# Nanobody mutants against a ubiquitin-like domain-containing protein from Glomeromycetes

Target sequence: MSTNDSTTPKTSDPEASKDNDYVDIYLNCLITLCLPYHFFKIKVSNGSDVESLETQVQARLSLLPSGATSTPRRFLIFRPQGGYVNMHPHTNLYTLFSNNPDQNIIHVLVEQLPGSETQII

Starting nanobody, numbered sequentially: EVQLQESGGGLVQAGGSLRLSCAASGSISNVLAVGWYRQAPGKQREVVAVIFISGSTDYVDSVKGRFTISRDNAKNTVYLQMNSLKPEDTAVYYCNVAYLRLDAEDEWGKGTLVTVSS

Folding the sequences together gives this model.
């Protein structure tokens, strides 16, 4: 069970030393930064963490016509049981998803944050 | 699945205000999004406002600054506050629920007519 804190290297664990135990998974991403909304699947190793997933999704956003925006955004990751979570950046994807995530749900939502200047008062 | 019932439509003078309500028969706290769409005679249905599971909102440009979507999860109800109404806002307004599941069909209300007279 890989419930150890994020300061413990995953690949140095003797029980999890086999690098090829990780699998590629497909996650459905919905992008609501601007109209029209965009949907795409992303292939990612489940040995990756949340930060790596967000970086890969961010790279796909730069290909959109308006995806070069620097506006604040947030990523919501939906669990198979329902609901969404704020995740520690170093949480490994295999703790969140099965090796074959349900392809009939949205896994990642990318949305624009409300204006931060109006929120600081 | 939930059933949706809109109310609050009617006839109003230009510059006036209306508040639409969409009552859901069950919880809407865990759906992907709840939205308001409108269809004017002879036109395609268009999005007006959406509120997502996170609370984030989005609006079509023509209503920004005039319309506000909100929800009350305890009452399973979504609202559209429409201010500074214009004749071009005349349409049947539909409530919509979109689910996180891609294989679940959206739920639609039966619609409520808004008529804005000059």
């Amino acid at each position: 069970m890989s419930t150890n804190d994020s300061t413990t290297p995953k690949t140095s664990d003797p029980e999890a030393s086999k690098d090829n135990d990780y699998v590629d998974i497909y996650l459905n991403c919905l992008i609501t930064l601007c109209l029209p909304y965009h949907f795409f699947k992303i292939k990612v190793s489940n040995g990756s963490d949340v930060e790596s997933l967000e970086t890969q999704v961010q790279a796909r956003l730069s290909l959109l016509p308006s995806g070069a925006t620097s506006t604040p955004r947030r990523f919501l990751i939906f669990r198979p049981q329902g609901g969404y979570v704020n995740m520690h950046p170093h949480t490994n994807l295999y703790t969140l998803f099965s090796n074959n995530p349900d392809q009939n749900i949205i896994h990642v939502l990318v949305e624009q944050l409300p204006g931060s200047e109006t929120q600081i008062i | 699945e939930v059933q949706l019932q809109e109310s609050g439509g009617g006839l109003v003078q230009a510059g006036g205000s209306l508040r639409l309500s969409c009552a859901a028969s069950g919880s809407i706290s865990n759906v992907l999004a709840v939205g308001w769409y409108r269809q004017a005679p002879g036109k395609q249905r268009e999005v007006v406002a959406v509120i997502f599971i996170s609370g984030s909102t989005d609006y079509v440009d023509s209503v920004k600054g005039r319309f506000t979507i909100s929800r009350d999860n305890a009452k399973n109800t979504v609202y559209l506050q429409m201010n500074s109404l214009k004749p071009e806002d005349t349409a049947v307004y539909y409530c919509n629920v979109a689910y996180l599941r891609l294989d679940a069909e959206d739920e639609w209300g039966k619609g409520t007519l808004v008529t804005v007279s000059s």

Every structure and outcome here is a computed prediction, and none rests on a binding measurement.

## L100→R and L102→R

This CDR3 pair is predicted to diminish binding sharply relative to the starting design, and the mutant cannot be placed reliably. In the starting design, L100 rests against target F78, while L102 nestles among target N28, F39, N104, I105 and I106. Their backbones hydrogen-bond to target I106 and N104, respectively. Charged arginines probably suit these largely nonpolar sites poorly, though their effects cannot be separated.

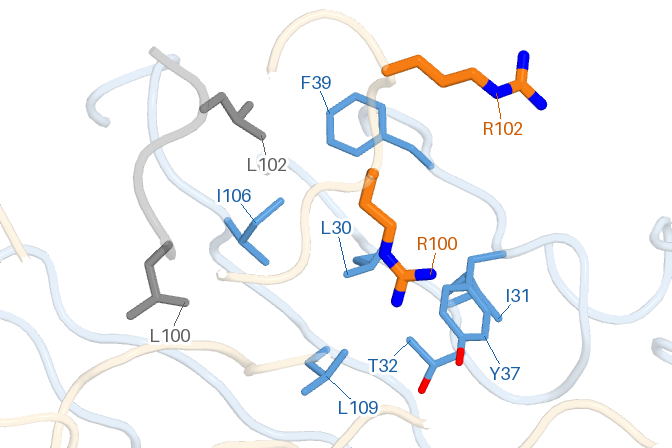
L100→R and L102→R are overlaid on the earlier pose near target Y37, F39 and I106, with old side chains gray, new ones orange and target residues blue. Only one of the repeated predictions is pictured each time, with dashes for its possible hydrogen bonds; the description keeps to bonds found in a majority of the models.

## S56→E

With S56→E in CDR2, the mutant ranks far lower. The serine only grazes target R74, E111 and Q112. Glutamate reaches Q112 but brings its negative charge close to E111, a likely source of repulsion. The pose shifts: binder S54 loses its hydrogen bond to target R74, and binder I53 and L100 leave target F78.

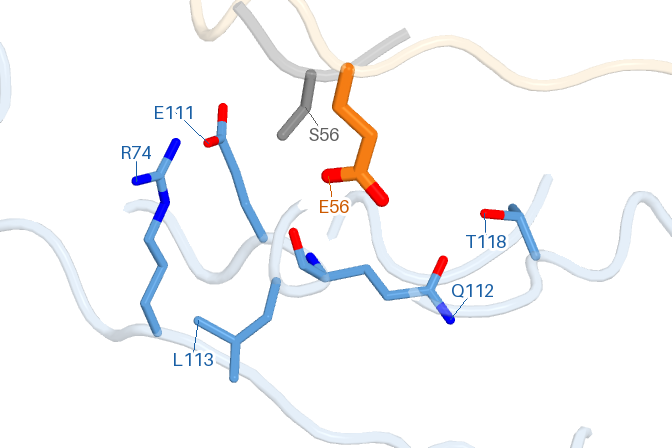
S56→E is shown with target R74, E111 and Q112.

## F52→I and I53→S

These CDR2 mutations are predicted to diminish binding. Isoleucine at 52 keeps the phenylalanine's contacts with target T32 and Y37 and adds E111. Serine at 53 merely skims the target, where isoleucine lay against F78 and Y84. The pose moves, costing binder L100 its backbone bond to target I106. Reduced nonpolar coverage of the aromatic rings is a plausible cause.

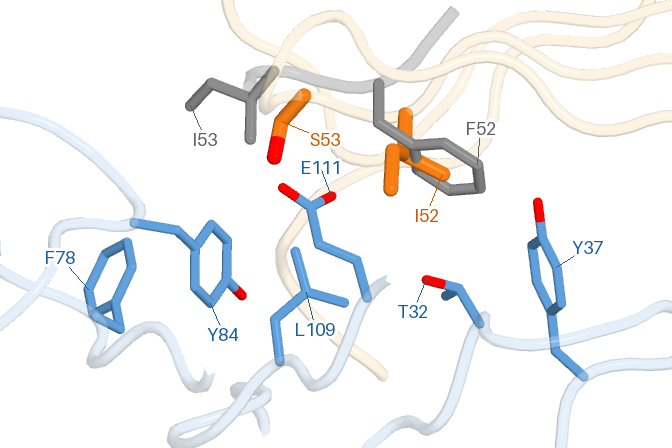
F52→I and I53→S are shown with target T32, Y37, F78 and Y84.

## L32→H and L102→E

The mutant with L32→H in CDR1 and L102→E in CDR3 ranks much lower, with no dependable docking arrangement. Binder L32 only brushes target L30 and L109, whereas L102 is well surrounded. Placing a carboxylate beside target F39 and I106 is the likelier problem, but the histidine may contribute.

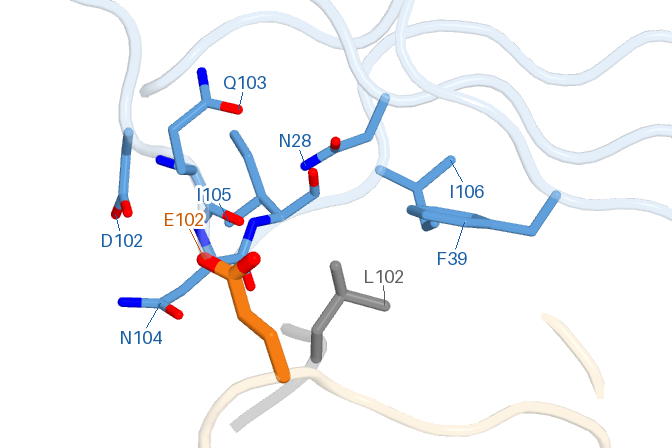
L102→E is laid onto the earlier pose among target N28, F39, I105 and I106.

## S54→F and D103→T

A large drop in binding is predicted for this CDR2 and CDR3 pair, and the binding mode becomes uncertain. Binder S54 hydrogen-bonds to target R74 and E111, and D103 leans on target N104. Phenylalanine cannot replace the serine's hydroxyl and may crowd the site, although the threonine's share is unknown.

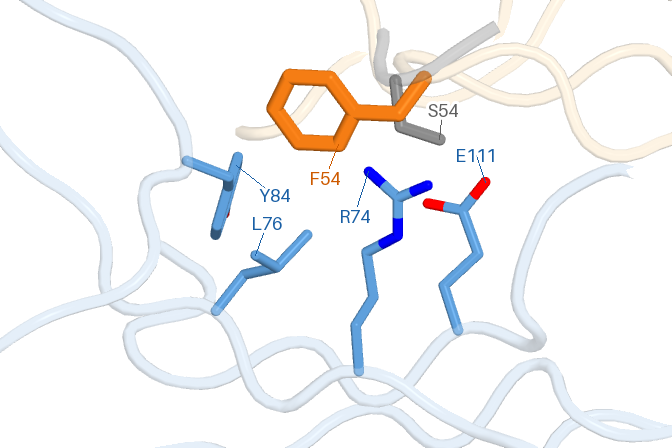
S54→F is shown with target R74, Y84 and E111.

## L100→I

L100→I in CDR3 is predicted to boost binding, and this mutant becomes the current lead. The leucine touched target F78, while isoleucine reaches both F78 and Y84, suggesting that its branching fits the aromatic pair better. Binder L32 also meets Y84, D58 settles against target Y37, and D103 hydrogen-bonds to target N104.

The gain comes despite losses. Position 100 gives up its backbone bond to target I106, and binder I53, S54 and L102 lose target F78, R74 and I105, respectively.

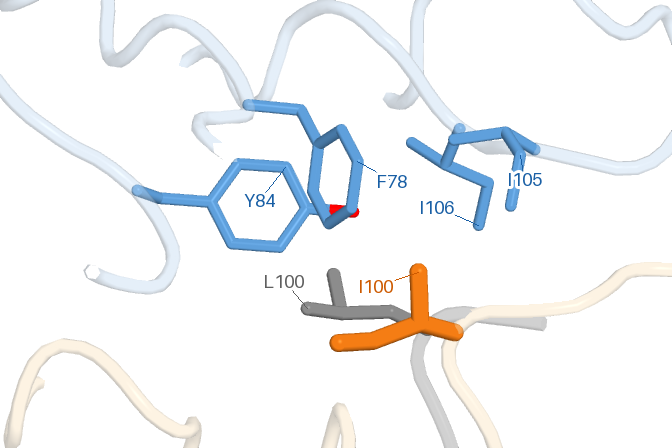
L100→I is shown with target F78, Y84 and I106.

## A33→L and D58→T

Against the current lead, A33→L in CDR1 with D58→T in CDR2 ranks far lower. Binder A33 has no steady contact, and leucine there reaches target Y37. Threonine gives up the aspartate's hydrogen bond and contact with Y37, instead bonding to the backbone of target T32 and touching C34 and L35. Binder I100 also loses target Y84. The new contacts apparently fail to repay these losses.

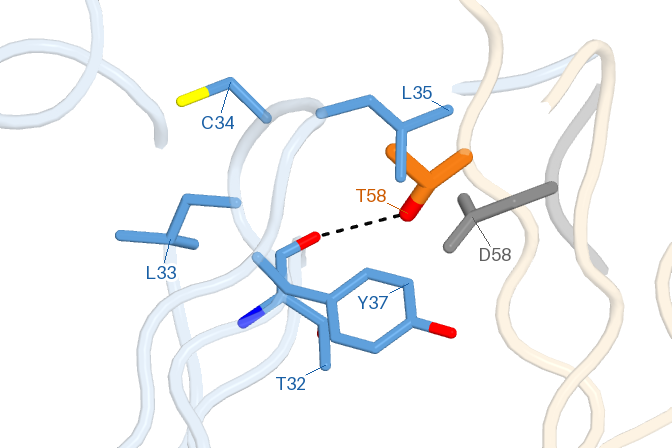
D58→T is shown with target T32, C34, L35 and Y37.

## I53→V and D58→T

This CDR2 pair is predicted to diminish binding. Valine retains the isoleucine's contact with target Y84, while threonine again trades target Y37 for T32, C34 and L35. Both D58→T mutants rank lower, hinting that the hydrogen bond to Y37 matters, though neither tests it alone.

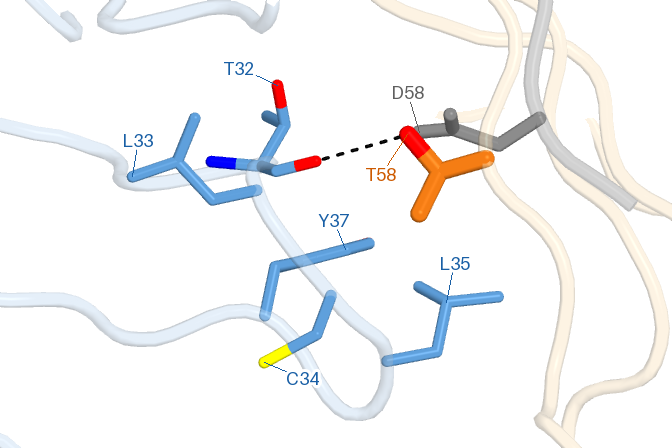
D58→T is shown beside target T32, L33, C34, L35 and Y37.

## A33→L and A98→K

Predicted binding diminishes greatly with A33→L in CDR1 and A98→K in CDR3. Neither alanine steadily touches the target, nor does the lysine, and the leucine only skims target Y37. Binder D58 loses its close fit against Y37, but the contacts do little to explain so large a drop.

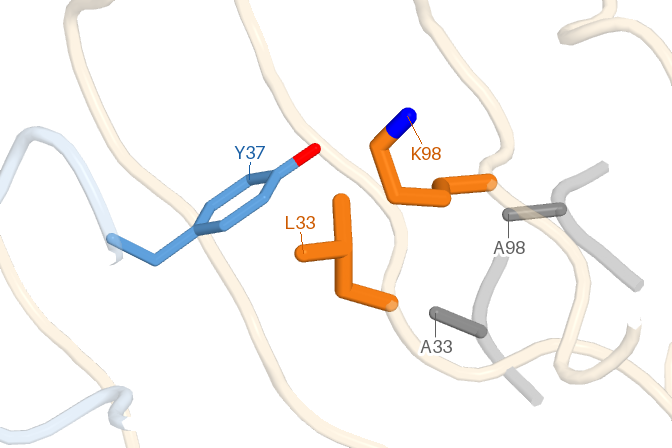
A33→L and A98→K are shown with target Y37.

## A33→L

On its own, A33→L ranks lower than the current lead. The larger CDR1 side chain gains only a glancing contact with target Y37, and binder D58 again loses its fit against that ring. The extra bulk may disturb neighboring binder residues.

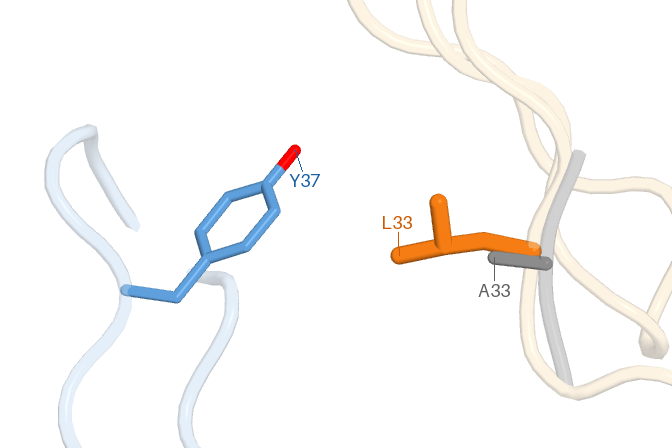
A33→L is shown near target Y37.

## A33→L and I53→V

Combining these CDR1 and CDR2 mutations is predicted to diminish binding markedly. The leucine grazes target Y37, and valine keeps the contact with target Y84. Nothing in the contacts explains why the pair fares worse than A33→L alone.

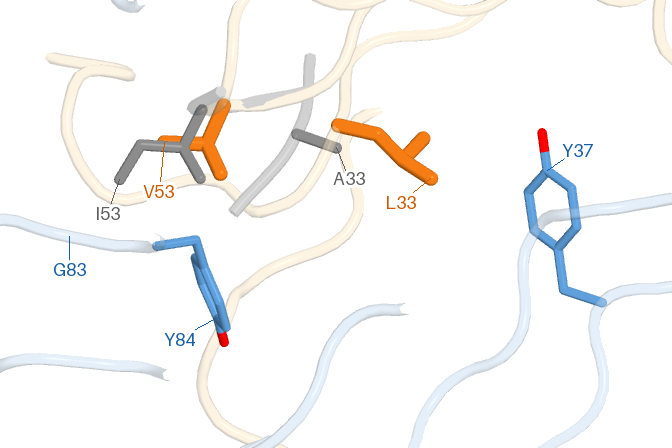
A33→L and I53→V are shown with target Y37, G83 and Y84.

## R101→I and D103→N

This CDR3 mutant ranks far lower and yields no trustworthy complex. In the current lead, binder R101 forms a salt bridge with target D102, and binder D103 hydrogen-bonds to target N104. Isoleucine cannot form the bridge, whereas asparagine could still hydrogen-bond, so R101→I is the stronger suspect.

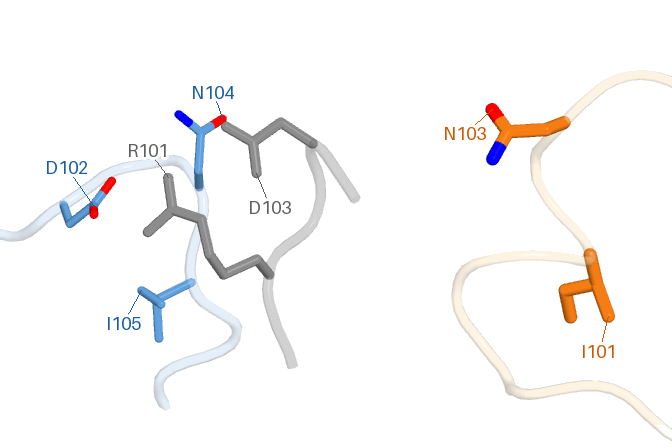
R101→I and D103→N are overlaid on the earlier pose beside target D102, N104 and I105.

## S54→T and A104→V

S54→T in CDR2 with A104→V in CDR3 is predicted to boost binding, and both carry forward in the current lead. Threonine keeps the serine's hydrogen bond to target E111 and also nestles against that residue, plausibly through its added methyl group. Binder L102 regains target I105. Neither alanine nor valine at binder 104 has a steady target contact, but an indirect effect on CDR3 is possible, so the credit cannot be divided.

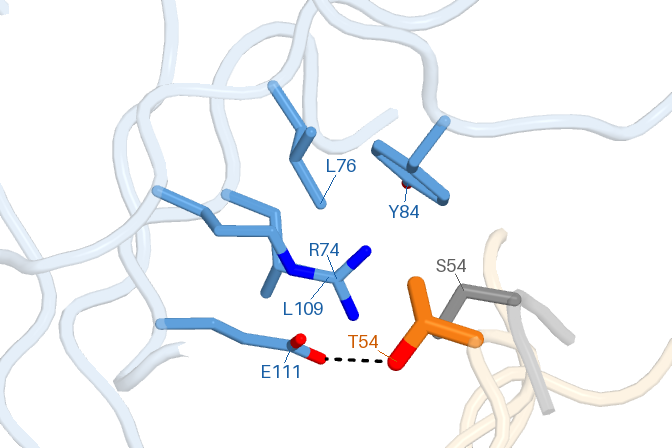
S54→T is shown with target R74, L109 and E111.

## A98→K

A98→K alone ranks lower than the updated lead. Neither side chain at this CDR3 position engages the target, yet binder S56 and D58 lose target L33, and binder L102 loses target I105. The long, charged lysine may unsettle the binding loops indirectly.

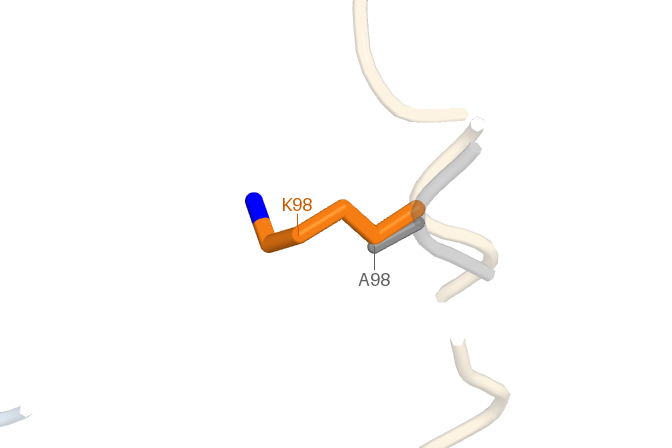
A98→K is shown with no target residue close enough to draw.

## A33→L

In this background, A33→L is predicted to diminish binding. Like the alanine, the CDR1 leucine makes no lasting target contact, while binder S56 and D58 part from target L33. This again suggests that bulk here disturbs CDR2.

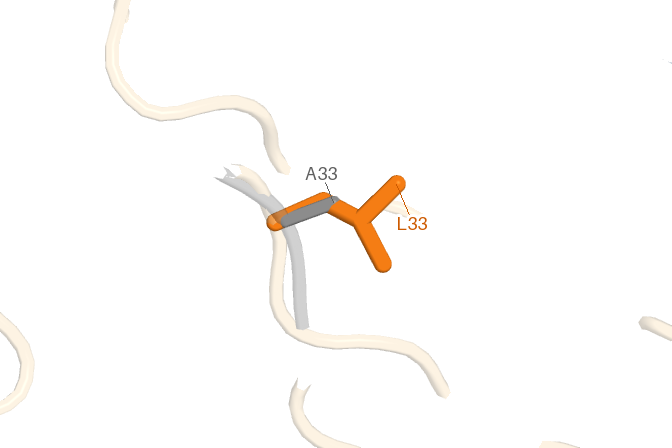
A33→L is shown without target residues, none being near enough.

## I53→V and T54→D

These neighboring CDR2 mutations rank much lower, and the model finds no convincing placement. In the current lead, I53 touches target Y84 and T54 hydrogen-bonds to target E111. Aspartate would swap a hydroxyl donor for a negative charge facing that glutamate, so repulsion is a reasonable inference.

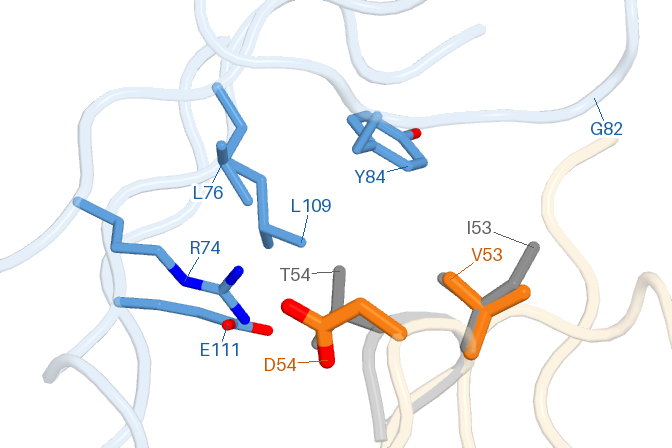
I53→V and T54→D are laid onto the earlier pose near target R74, Y84 and E111.

## I53→V and L102→F

Binding is predicted to diminish with I53→V in CDR2 and L102→F in CDR3. Valine still meets target Y84, and phenylalanine preserves all the leucine's contacts, including the backbone bond to target N104. Binder R101 gains target I105, while S56 loses target L33. The ring may fit less comfortably, but the contacts give no clear explanation.

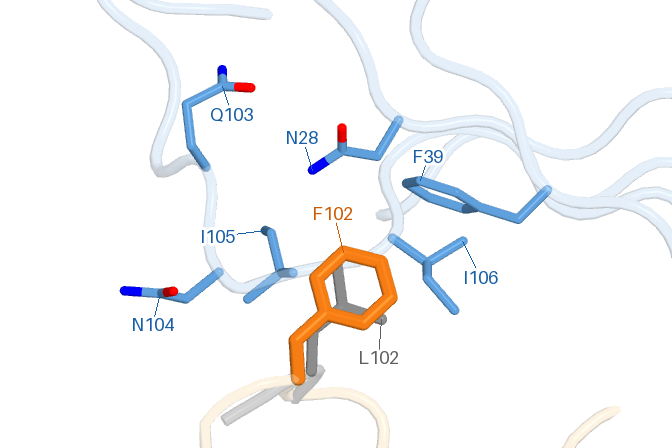
L102→F is shown among target N28, F39, N104, I105 and I106.

## F52→G and I100→V

The mutant with F52→G in CDR2 and I100→V in CDR3 ranks far lower. Glycine abandons the ring's contacts with target T32, L33 and Y37, and binder D58 loses its hydrogen bond to Y37. Valine keeps target Y84 and restores the backbone bond to I106, but no longer reaches F78. Both mutations remove nonpolar surface, which probably outweighs the restored bond.

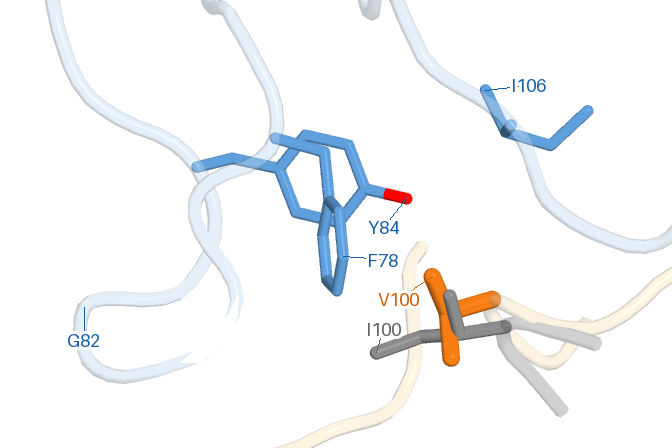
I100→V is shown with target F78, Y84 and I106.

## I53→V

I53→V alone leaves predicted binding about the same, and the current lead keeps isoleucine. Both CDR2 side chains touch target Y84, so the extra carbon seems dispensable. This points to T54→D and L102→F as the main liabilities in their pairs with I53→V.

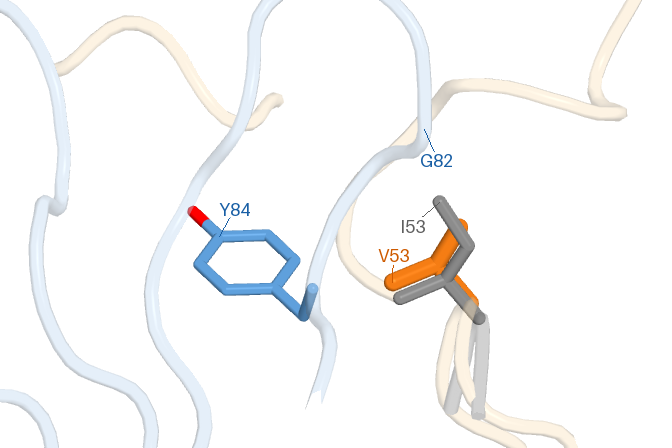
I53→V is shown with target G82 and Y84.

## What the predictions favor

The best design carries S54→T, L100→I and A104→V. It ranks far higher than the start and has a confidently modelled interface.

Final sequence: EVQLQESGGGLVQAGGSLRLSCAASGSISNVLAVGWYRQAPGKQREVVAVIFITGSTDYVDSVKGRFTISRDNAKNTVYLQMNSLKPEDTAVYYCNVAYIRLDVEDEWGKGTLVTVSS

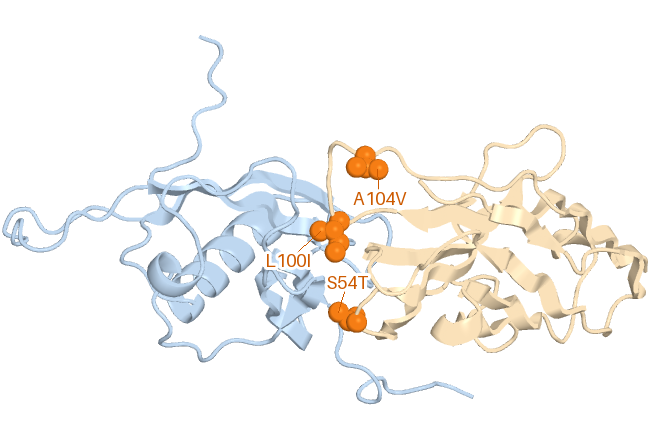
The final complex shows the target in pale blue, the binder in pale orange and the side chains that differ from the start as orange spheres.

The predictions favor branched nonpolar side chains on the target's strand aromatics: isoleucine at binder 100 spanning F78 and Y84, with L32 and isoleucine or valine at 53 also against Y84. Binder 102 suits leucine beside target F39, I105 and I106. Around the target's T32–Y37 loop, the favored arrangement has the ring of binder F52, framework V47 against target L35, and binder D58 hydrogen-bonded to Y37.

Among polar contacts, the predictions favor small hydroxyl side chains at binder 54 and 56 facing target E111, and arginine at binder 101 opposite target D102. They disfavor acids near E111 and the larger side chains tried at binder 33 and 98. Charge at binder 100 or 102, bulk at 54 and loss of the ring at 52 also look unfavorable, although that evidence comes only from paired mutations.